Engineer: The target is a DUF3630 domain-containing protein from Campylobacterota: MSLLIPVDSNRRHEALLTTLDATEYWAFIELNEGQIENCTFYKEKDDINAFIETLIVQNDQEYVWQFQQEDISVLVAPTQRSIDEIVEAFLFSELHELK

The starting nanobody, numbered sequentially along its chain, is: QVQLVETGGGLVQPGGSLRLSCTASGFTLRIYSERWVRQAPGKGLEWLSGIYVDDSPTTYADSVKGRFTISRDNAKNTLYLQMNSLQPDDTAVYFCAAVTTRDGEDENKLILYIYWGQGTQVTVSS

Folding the sequences together gives this model.
């Protein structure tokens, strides 16, 4: 299970979800049995050499067409900002599909 | 022993109200967040609302927004769900859940533990 989160820092405890336009780093999160097995930060999305299952975005107005063309699912985290909050909300199915 | 105990379920008529309680005990790790989740007969789990230790805004599932209110009494270590305007579709077993977290062997790993209560039955019927 993999999540992609646009963030403003390359440190898991400091990174906060940004809009796509404001992305400083791409946090690539690998989940296994409800745990973060690894959190890797990339400066460029194209440097990610692994399957991306889900993109997390801040709001319903984000332009995500290019991700949808790659069959990447998109979820909205309207209140969650830290990586840990987003992962937790994902596990409880609190995040909603982009509409 | 870590324990979550829900109380306050029961039979109520449509339009009625109930208040559920969930008392936590035996936790040695700080509870990071708590939630109410329900399971209607023959259905999967449905998240209803959550509350966080870090003052993040509470949120509600659309199905209960405006009718249900989550709250916490930190002194009693008790989570509440006030349920108003109950309808037959609210019939379910209601669970509280608590989440504790730890870093794994480095700061890029997270160990997340979810604890569940046994649940309390809510039945909305004439």
């Amino acid at each position: 299970m993999s999540l992609l989160i646009p963030v403003d820092s390359n440190r898991r405890h400091e990174a906060l979800l940004t809009t796509l336009d404001a992305t400083e780093y791409w946090a690539f999160i690998e989940l296994n049995e409800g745990q973060i097995e690894n959190c890797t930060f990339y400066k460029e999305k194209d440097d990610i050499n692994a399957f991306i299952e889900t993109l997390i975005v801040q709001n319903d107005q984000e332009y995500v067409w290019q991700f949808q063309q790659e069959d990447i699912s998109v979820l909205v985290a309207p209140t969650q900002r830290s990586i840990d909050e987003i992962v937790e909300a994902f596990l409880f199915s609190e995040l909603h599909e982009l509409k | 022993q870590v324990q979550l105990v829900e109380t306050g379920g029961g039979l109520v008529q449509p339009g009625g109200s109930l208040r559920l309680s969930c008392t936590a005990s035996g936790f040695t790790l700080r509870i990071y967040s708590e939630r109410w989740v329900r399971q209607a007969p023959g259905k999967g789990l449905e998240w209803l609302s959550g509350i966080y230790v870090d003052d993040s805004p509470t949120t509600y599932a659309d199905s209960v927004k405006g009718r249900f209110t989550i709250s916490r009494d930190n002194a009693k270590n008790t989570l509440y769900l006030q349920m108003n305007s109950l309808q037959p579709d609210d019939t379910a077993v209601y669970f509280c859940a608590a989440v504790t977290t730890r870093d794994g062997e480095d700061e890029n790993k997270l160990i997340l533990y979810i604890y569940w209560g046994q649940g309390t039955q809510v039945t909305v019927s004439s």

Analyst: All structures and binding effects here are model predictions, not experimental findings.

Engineer: I'm curious whether R to Y at position 35, in the binder's CDR1, leaves the target bound more firmly than the starting design does.

Analyst: No, far less firmly, the prediction says. The binder's R35 forms salt bridges with the target's E88 and E94 and rests against its F92. With tyrosine, no reliable bound arrangement emerges, so there are no new contacts to compare. Removing a positive charge between two glutamates is a plausible cause. The starting design remains our template, the best so far, on which each mutant is built.

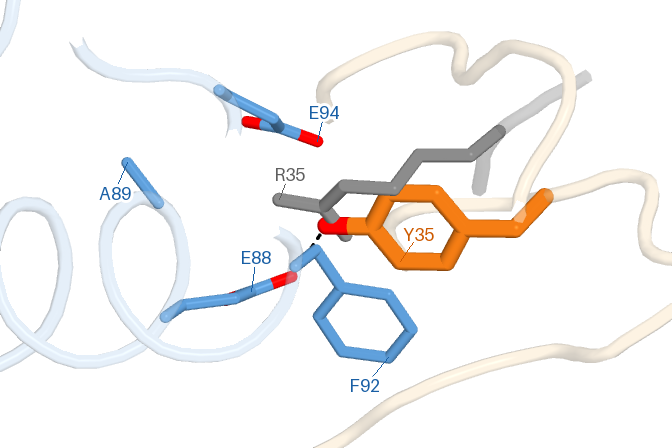
R to Y at position 35, with the old side chain in gray, the new one in orange, and target residues E88, A89, F92 and E94 in blue. These views use one predicted model apiece and draw its polar contacts as dashes; a bond that most other predictions lack is treated as absent in the text.

Engineer: If P to R at position 57, in CDR2, were the only difference from the template, would binding remain the same?

Analyst: No, it is predicted to increase greatly. Proline makes no lasting contact, whereas arginine forms a salt bridge with the target's E85 and a hydrogen bond to its T79 backbone. It also lies against the target's R81. The gains seem to outweigh both that nearby positive charge and the loss of the binder's S56 hydrogen bond to E85. This mutant becomes the template.

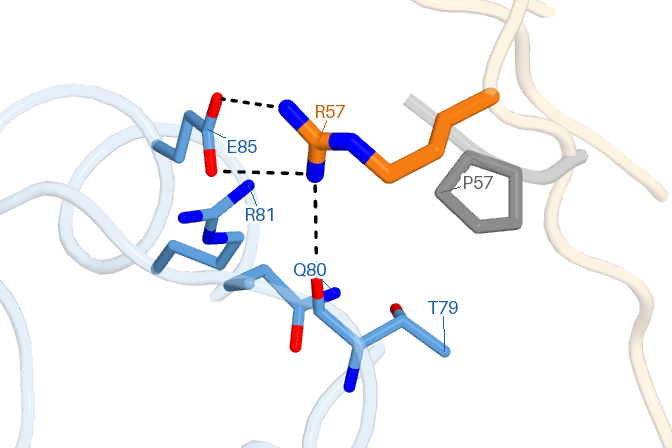
P to R at position 57, with target residues T79, Q80, R81 and E85.

Engineer: Does I to D at position 111, in CDR3, make this binder stickier?

Analyst: No, it is modelled as far less sticky. Either side chain only grazes the target's Q35, so direct contact explains little. Elsewhere, the binder's D103 loses its hydrogen bond to target H13, and its N108 loses a backbone bond to target C39. Aspartate may unsettle the surrounding loop.

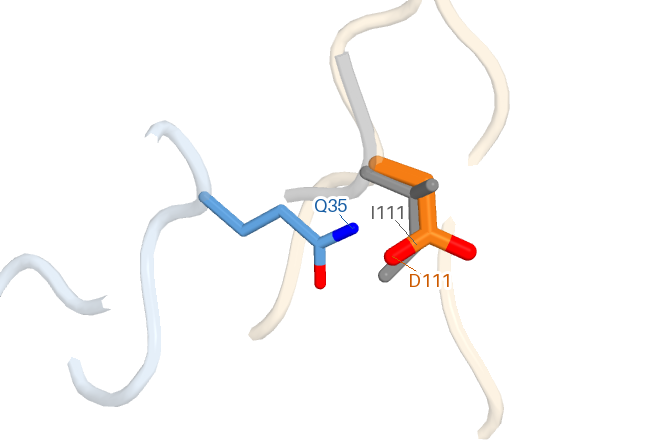
I to D at position 111, with target residue Q35.

Engineer: Does E to D at position 107, also in CDR3, weaken binding?

Analyst: Yes, predicted binding weakens. The binder's E107 forms a salt bridge with target R11. Aspartate keeps the backbone hydrogen bond to target R12 and touches H13 beside it, but loses the bridge. Being one carbon shorter, it probably cannot carry the same charge far enough.

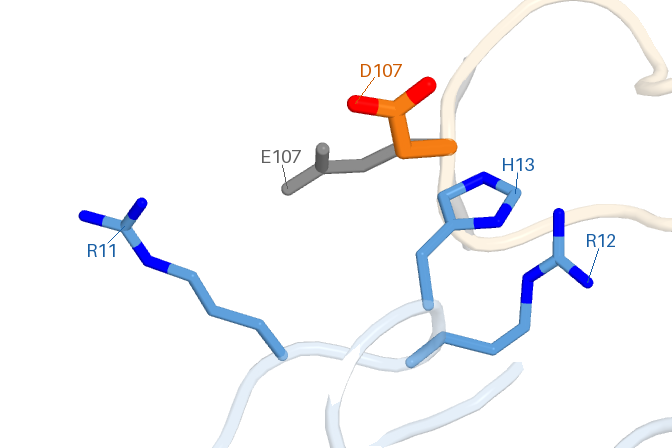
E to D at position 107, with target residues R11, R12 and H13.

Engineer: I'd appreciate your insight on L to I at position 110, in CDR3. Is the target held more firmly than by the template?

Analyst: No, far less firmly in the prediction. Leucine nestles against the target's R12, I36 and D84 and shares a backbone hydrogen bond with I36. Isoleucine loses that bond and the D84 contact, while the binder's Y32 and R35 lose packing against target E88. Branching closer to the backbone may spoil a close fit.

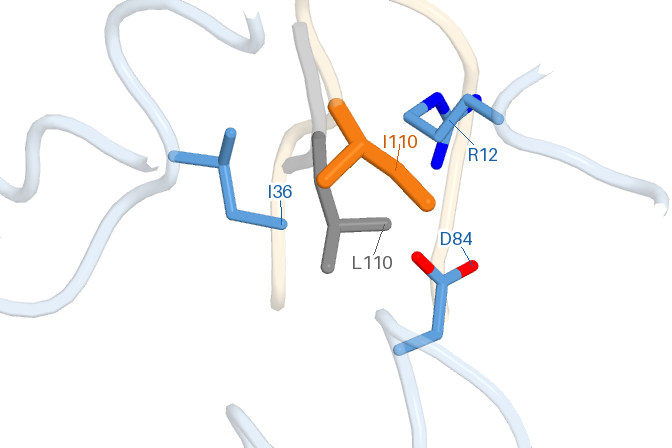
L to I at position 110, with target residues R12, I36 and D84.

Engineer: With R to W at position 35 as the only change, would binding stay the same?

Analyst: No, computed binding drops sharply. Tryptophan lies against the target's L91 and F92 but cannot replace arginine's salt bridges to E88 and E94. The binder shifts position, and its Y32 and Y52 come away from target E85. Extra hydrophobic contact apparently does not make up for the charge.

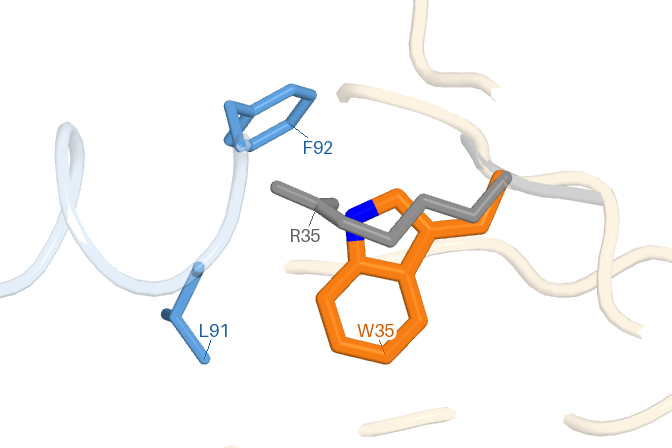
R to W at position 35, with the old binder overlaid on the new pose and target residues L91 and F92.

Engineer: Does V to Y at position 99, in CDR3, make the binder stickier?

Analyst: No, it is expected to be much less sticky. Both residues contact the target's E88 and F92. New hydrogen bonds form elsewhere, to target Q80 and D84, but the binder's S33 loses its bond to E88, and its Y32 leaves target E85 and E88. The ring may disturb how CDR1 sits on this helix.

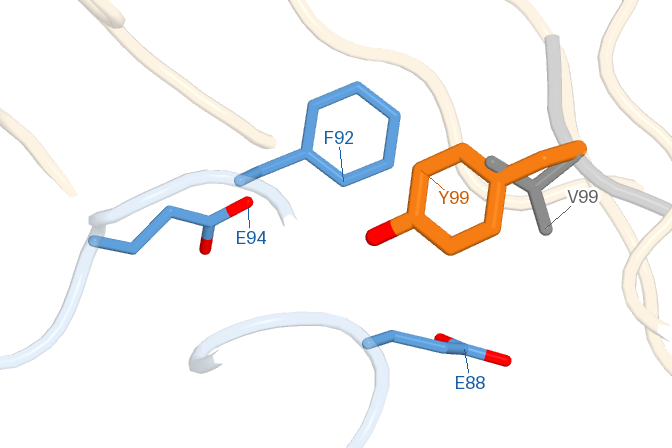
V to Y at position 99, with target residues E88, F92 and E94.

Engineer: Does V to I at position 99 weaken binding?

Analyst: No, predicted binding looks unaffected. Isoleucine keeps valine's contacts with target E88 and F92, and the binder's framework V37 now reaches F92 too. One extra carbon seems to fit without a clear benefit, so the template keeps valine.

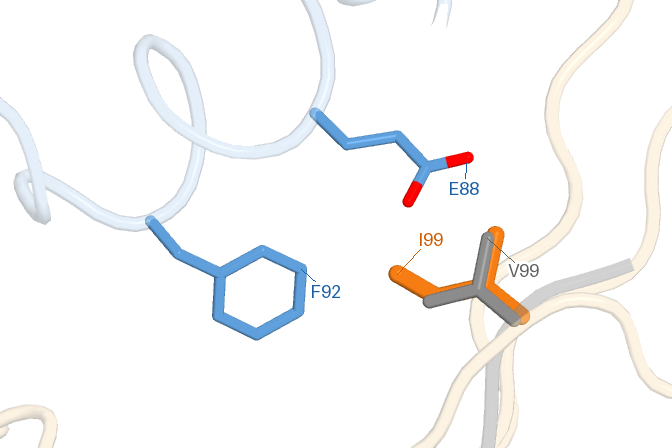
V to I at position 99, with target residues E88 and F92.

Engineer: I wonder whether L to I at position 112, in CDR3, leaves the target more firmly bound.

Analyst: Yes, more firmly, by the prediction. Both residues make a backbone hydrogen bond to target Q35 and lean on target L91. Isoleucine gives up contact with target E88, and the binder's R35 and K109 shed some contacts too. Those losses don't explain the gain, though the new shape may suit the loop. I112 joins R57 in the template.

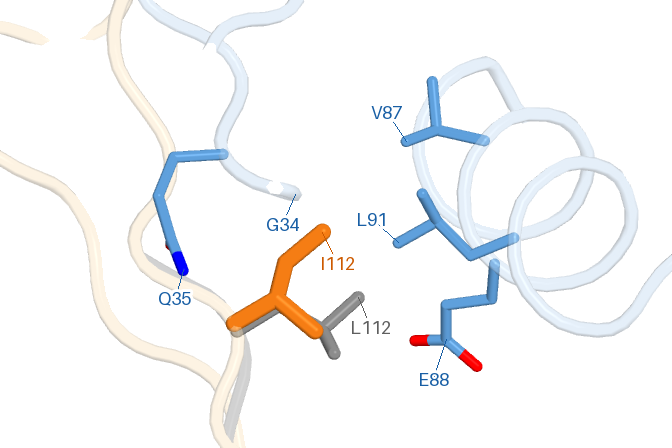
L to I at position 112, with target residues Q35, V87, E88 and L91.

Engineer: If N to K at position 108, in CDR3, were the only difference, would binding remain the same?

Analyst: Yes, it is predicted to stay about the same. Lysine loses asparagine's packing against target C39 but preserves the hydrogen bond between their backbones, which needs no particular side chain. The binder's K109 also regains contact with target E37. The template keeps N108.

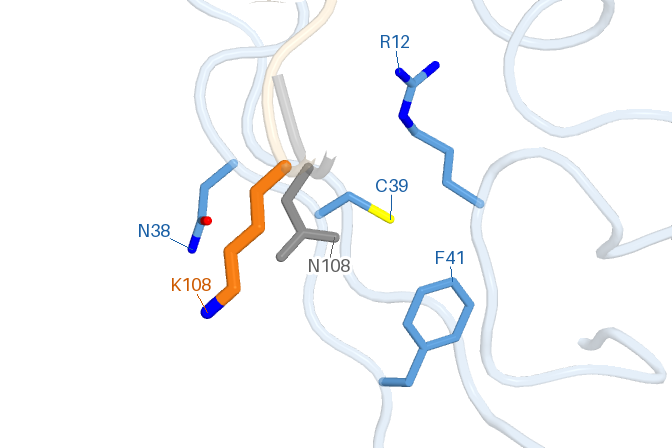
N to K at position 108, with target residues R12, N38, C39 and F41.

Engineer: Does R to N at position 35 make the binder stickier?

Analyst: No, far less sticky, as modelled. Asparagine still touches target F92 and hydrogen-bonds to E88, but both salt bridges are gone. The binder's R57 also loses its bond to the target's T79 backbone. A short, neutral polar group seems a poor substitute for a long, charged one.

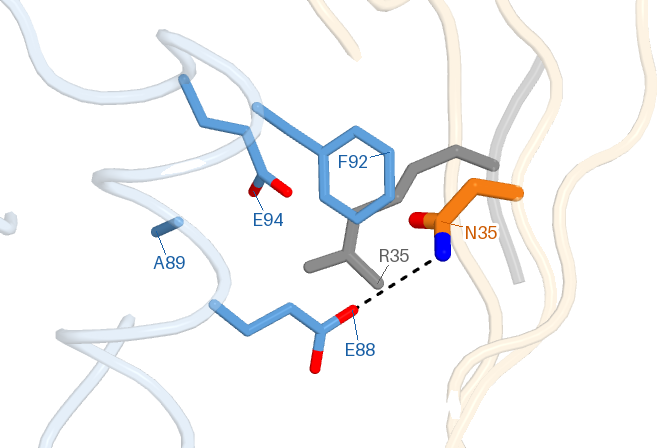
R to N at position 35, with target residues E88, A89, F92 and E94.

Engineer: Does R to G at position 35 weaken binding?

Analyst: Yes, predicted binding is far weaker, and no trustworthy placement of the binder emerges. Glycine has no side chain to pair with the target's glutamates or cover its F92. Aromatic, polar and minimal replacements all fare badly, suggesting that arginine's charge and reach matter here.

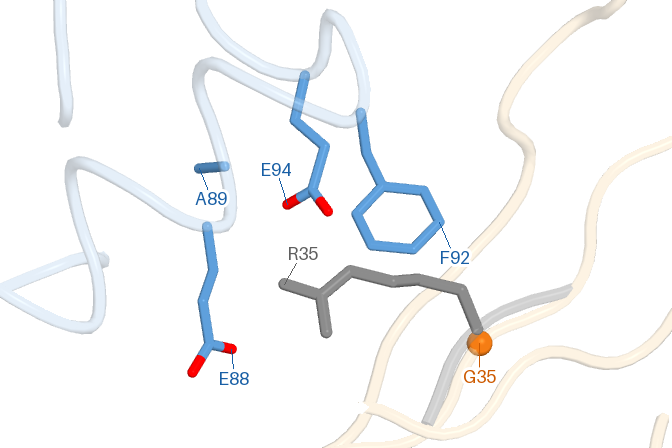
R to G at position 35, with the mutant overlaid on the earlier design's pose and target residues E88, A89, F92 and E94.

Engineer: I'm curious about Y to K at position 32, in CDR1. Does it hold the target more firmly than the template?

Analyst: Yes, the computed hold is firmer. Tyrosine rests against target E85 and E88, while lysine only brushes E88, and the binder's R35 loses its salt bridge to that residue. The contacts don't account for the improvement. A positive charge near this acidic helix may help without forming a specific pair. K32 is carried into the template.

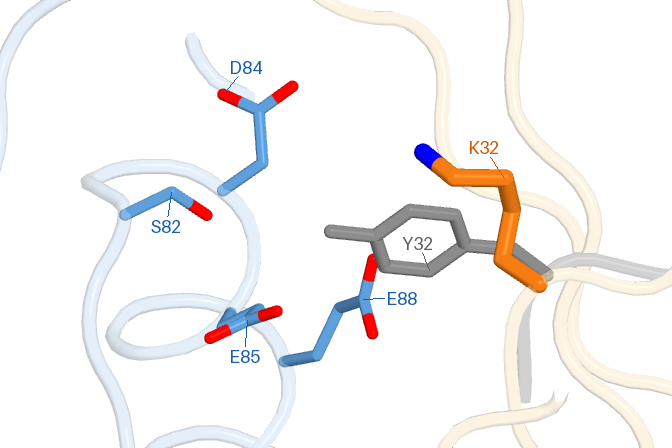
Y to K at position 32, with target residues S82, D84, E85 and E88.

Engineer: If N to L at position 108 were the sole mutation in that template, would binding be unchanged?

Analyst: No, it is expected to decrease. Leucine keeps the backbone bond to target C39 and loses the packing there, but so does lysine, at no clear cost. Here the binder's E107 also loses its salt bridge to target R11, which is the likelier cause. N108 stays.

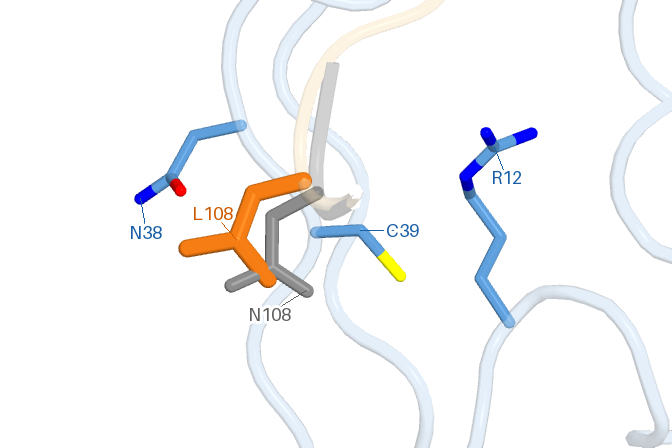
N to L at position 108, with target residues R12, N38 and C39.

Engineer: Does V to W at position 99 make the binder stickier?

Analyst: No, less sticky in the prediction. Tryptophan retains contact with target E88 and F92. Despite some added packing elsewhere, the binder's A97 comes off F92 and its I112 off target L91. A ring may displace its neighbours, although size cannot be the whole story, since the smaller tyrosine costs more in its own template.

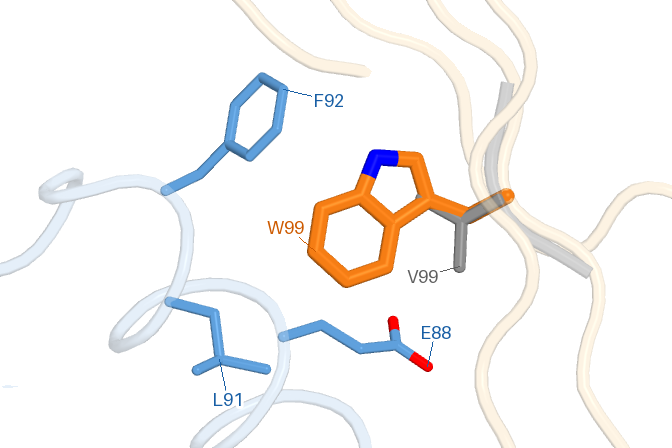
V to W at position 99, with target residues E88, L91 and F92.

Engineer: Does I to V at position 111 weaken binding?

Analyst: No, modelled binding looks unaffected. Valine, like isoleucine, only skims target Q35. Set beside the aspartate mutant, this suggests that a branched, nonpolar residue supports the loop and that its exact length matters little. The template keeps I111.

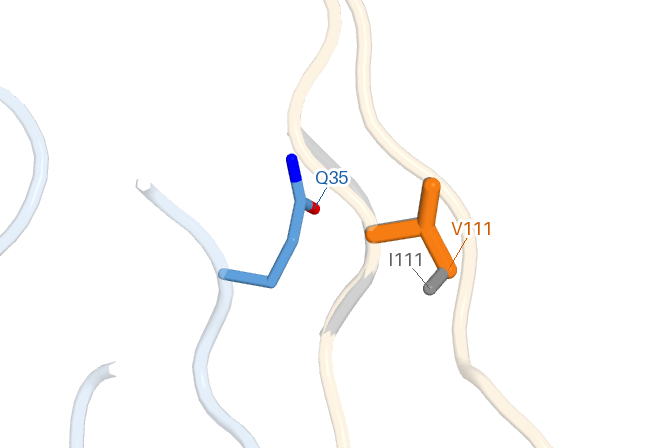
I to V at position 111, with target residue Q35.

Engineer: Which design ranks best overall?

Analyst: The one combining P to R at position 57, L to I at position 112 and Y to K at position 32. It is predicted to bind far better than the start, with a confidently modelled interface: QVQLVETGGGLVQPGGSLRLSCTASGFTLRIKSERWVRQAPGKGLEWLSGIYVDDSRTTYADSVKGRFTISRDNAKNTLYLQMNSLQPDDTAVYFCAAVTTRDGEDENKLIIYIYWGQGTQVTVSS

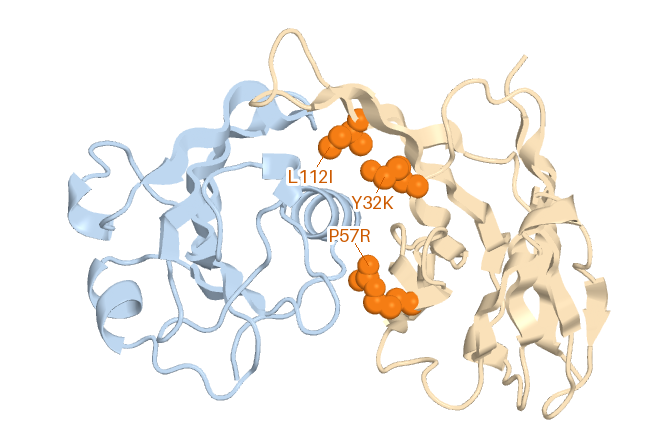
The whole final complex, with the target in pale blue, the binder in pale orange, and side chains that differ from the start as orange spheres.

Engineer: What does this target want from a binder?

Analyst: The predictions favor positive charge facing its acidic helix and the adjoining loop. In the best design, binder R35 pairs with target E94, binder R57 pairs with target E85, and binder K32 sits near target E88. The target's F92 is surrounded by the binder's R35, V37, A97, V99, I114 and W116, a largely hydrophobic group in which only positions 35 and 99 are varied here.

Along the binder's CDR3, they favor valine or isoleucine at 99, glutamate at 107 to reach target R11, leucine at 110 against target I36, and isoleucine at 112 beside target L91. Asparagine or lysine serves at 108, and isoleucine or valine at 111.

They argue against replacing R35, putting aromatic rings at 99, shortening E107, or placing leucine at 108, isoleucine at 110 or aspartate at 111. Shape has to be judged site by site, since the same leucine-to-isoleucine swap improves predicted binding at 112 and greatly reduces it at 110.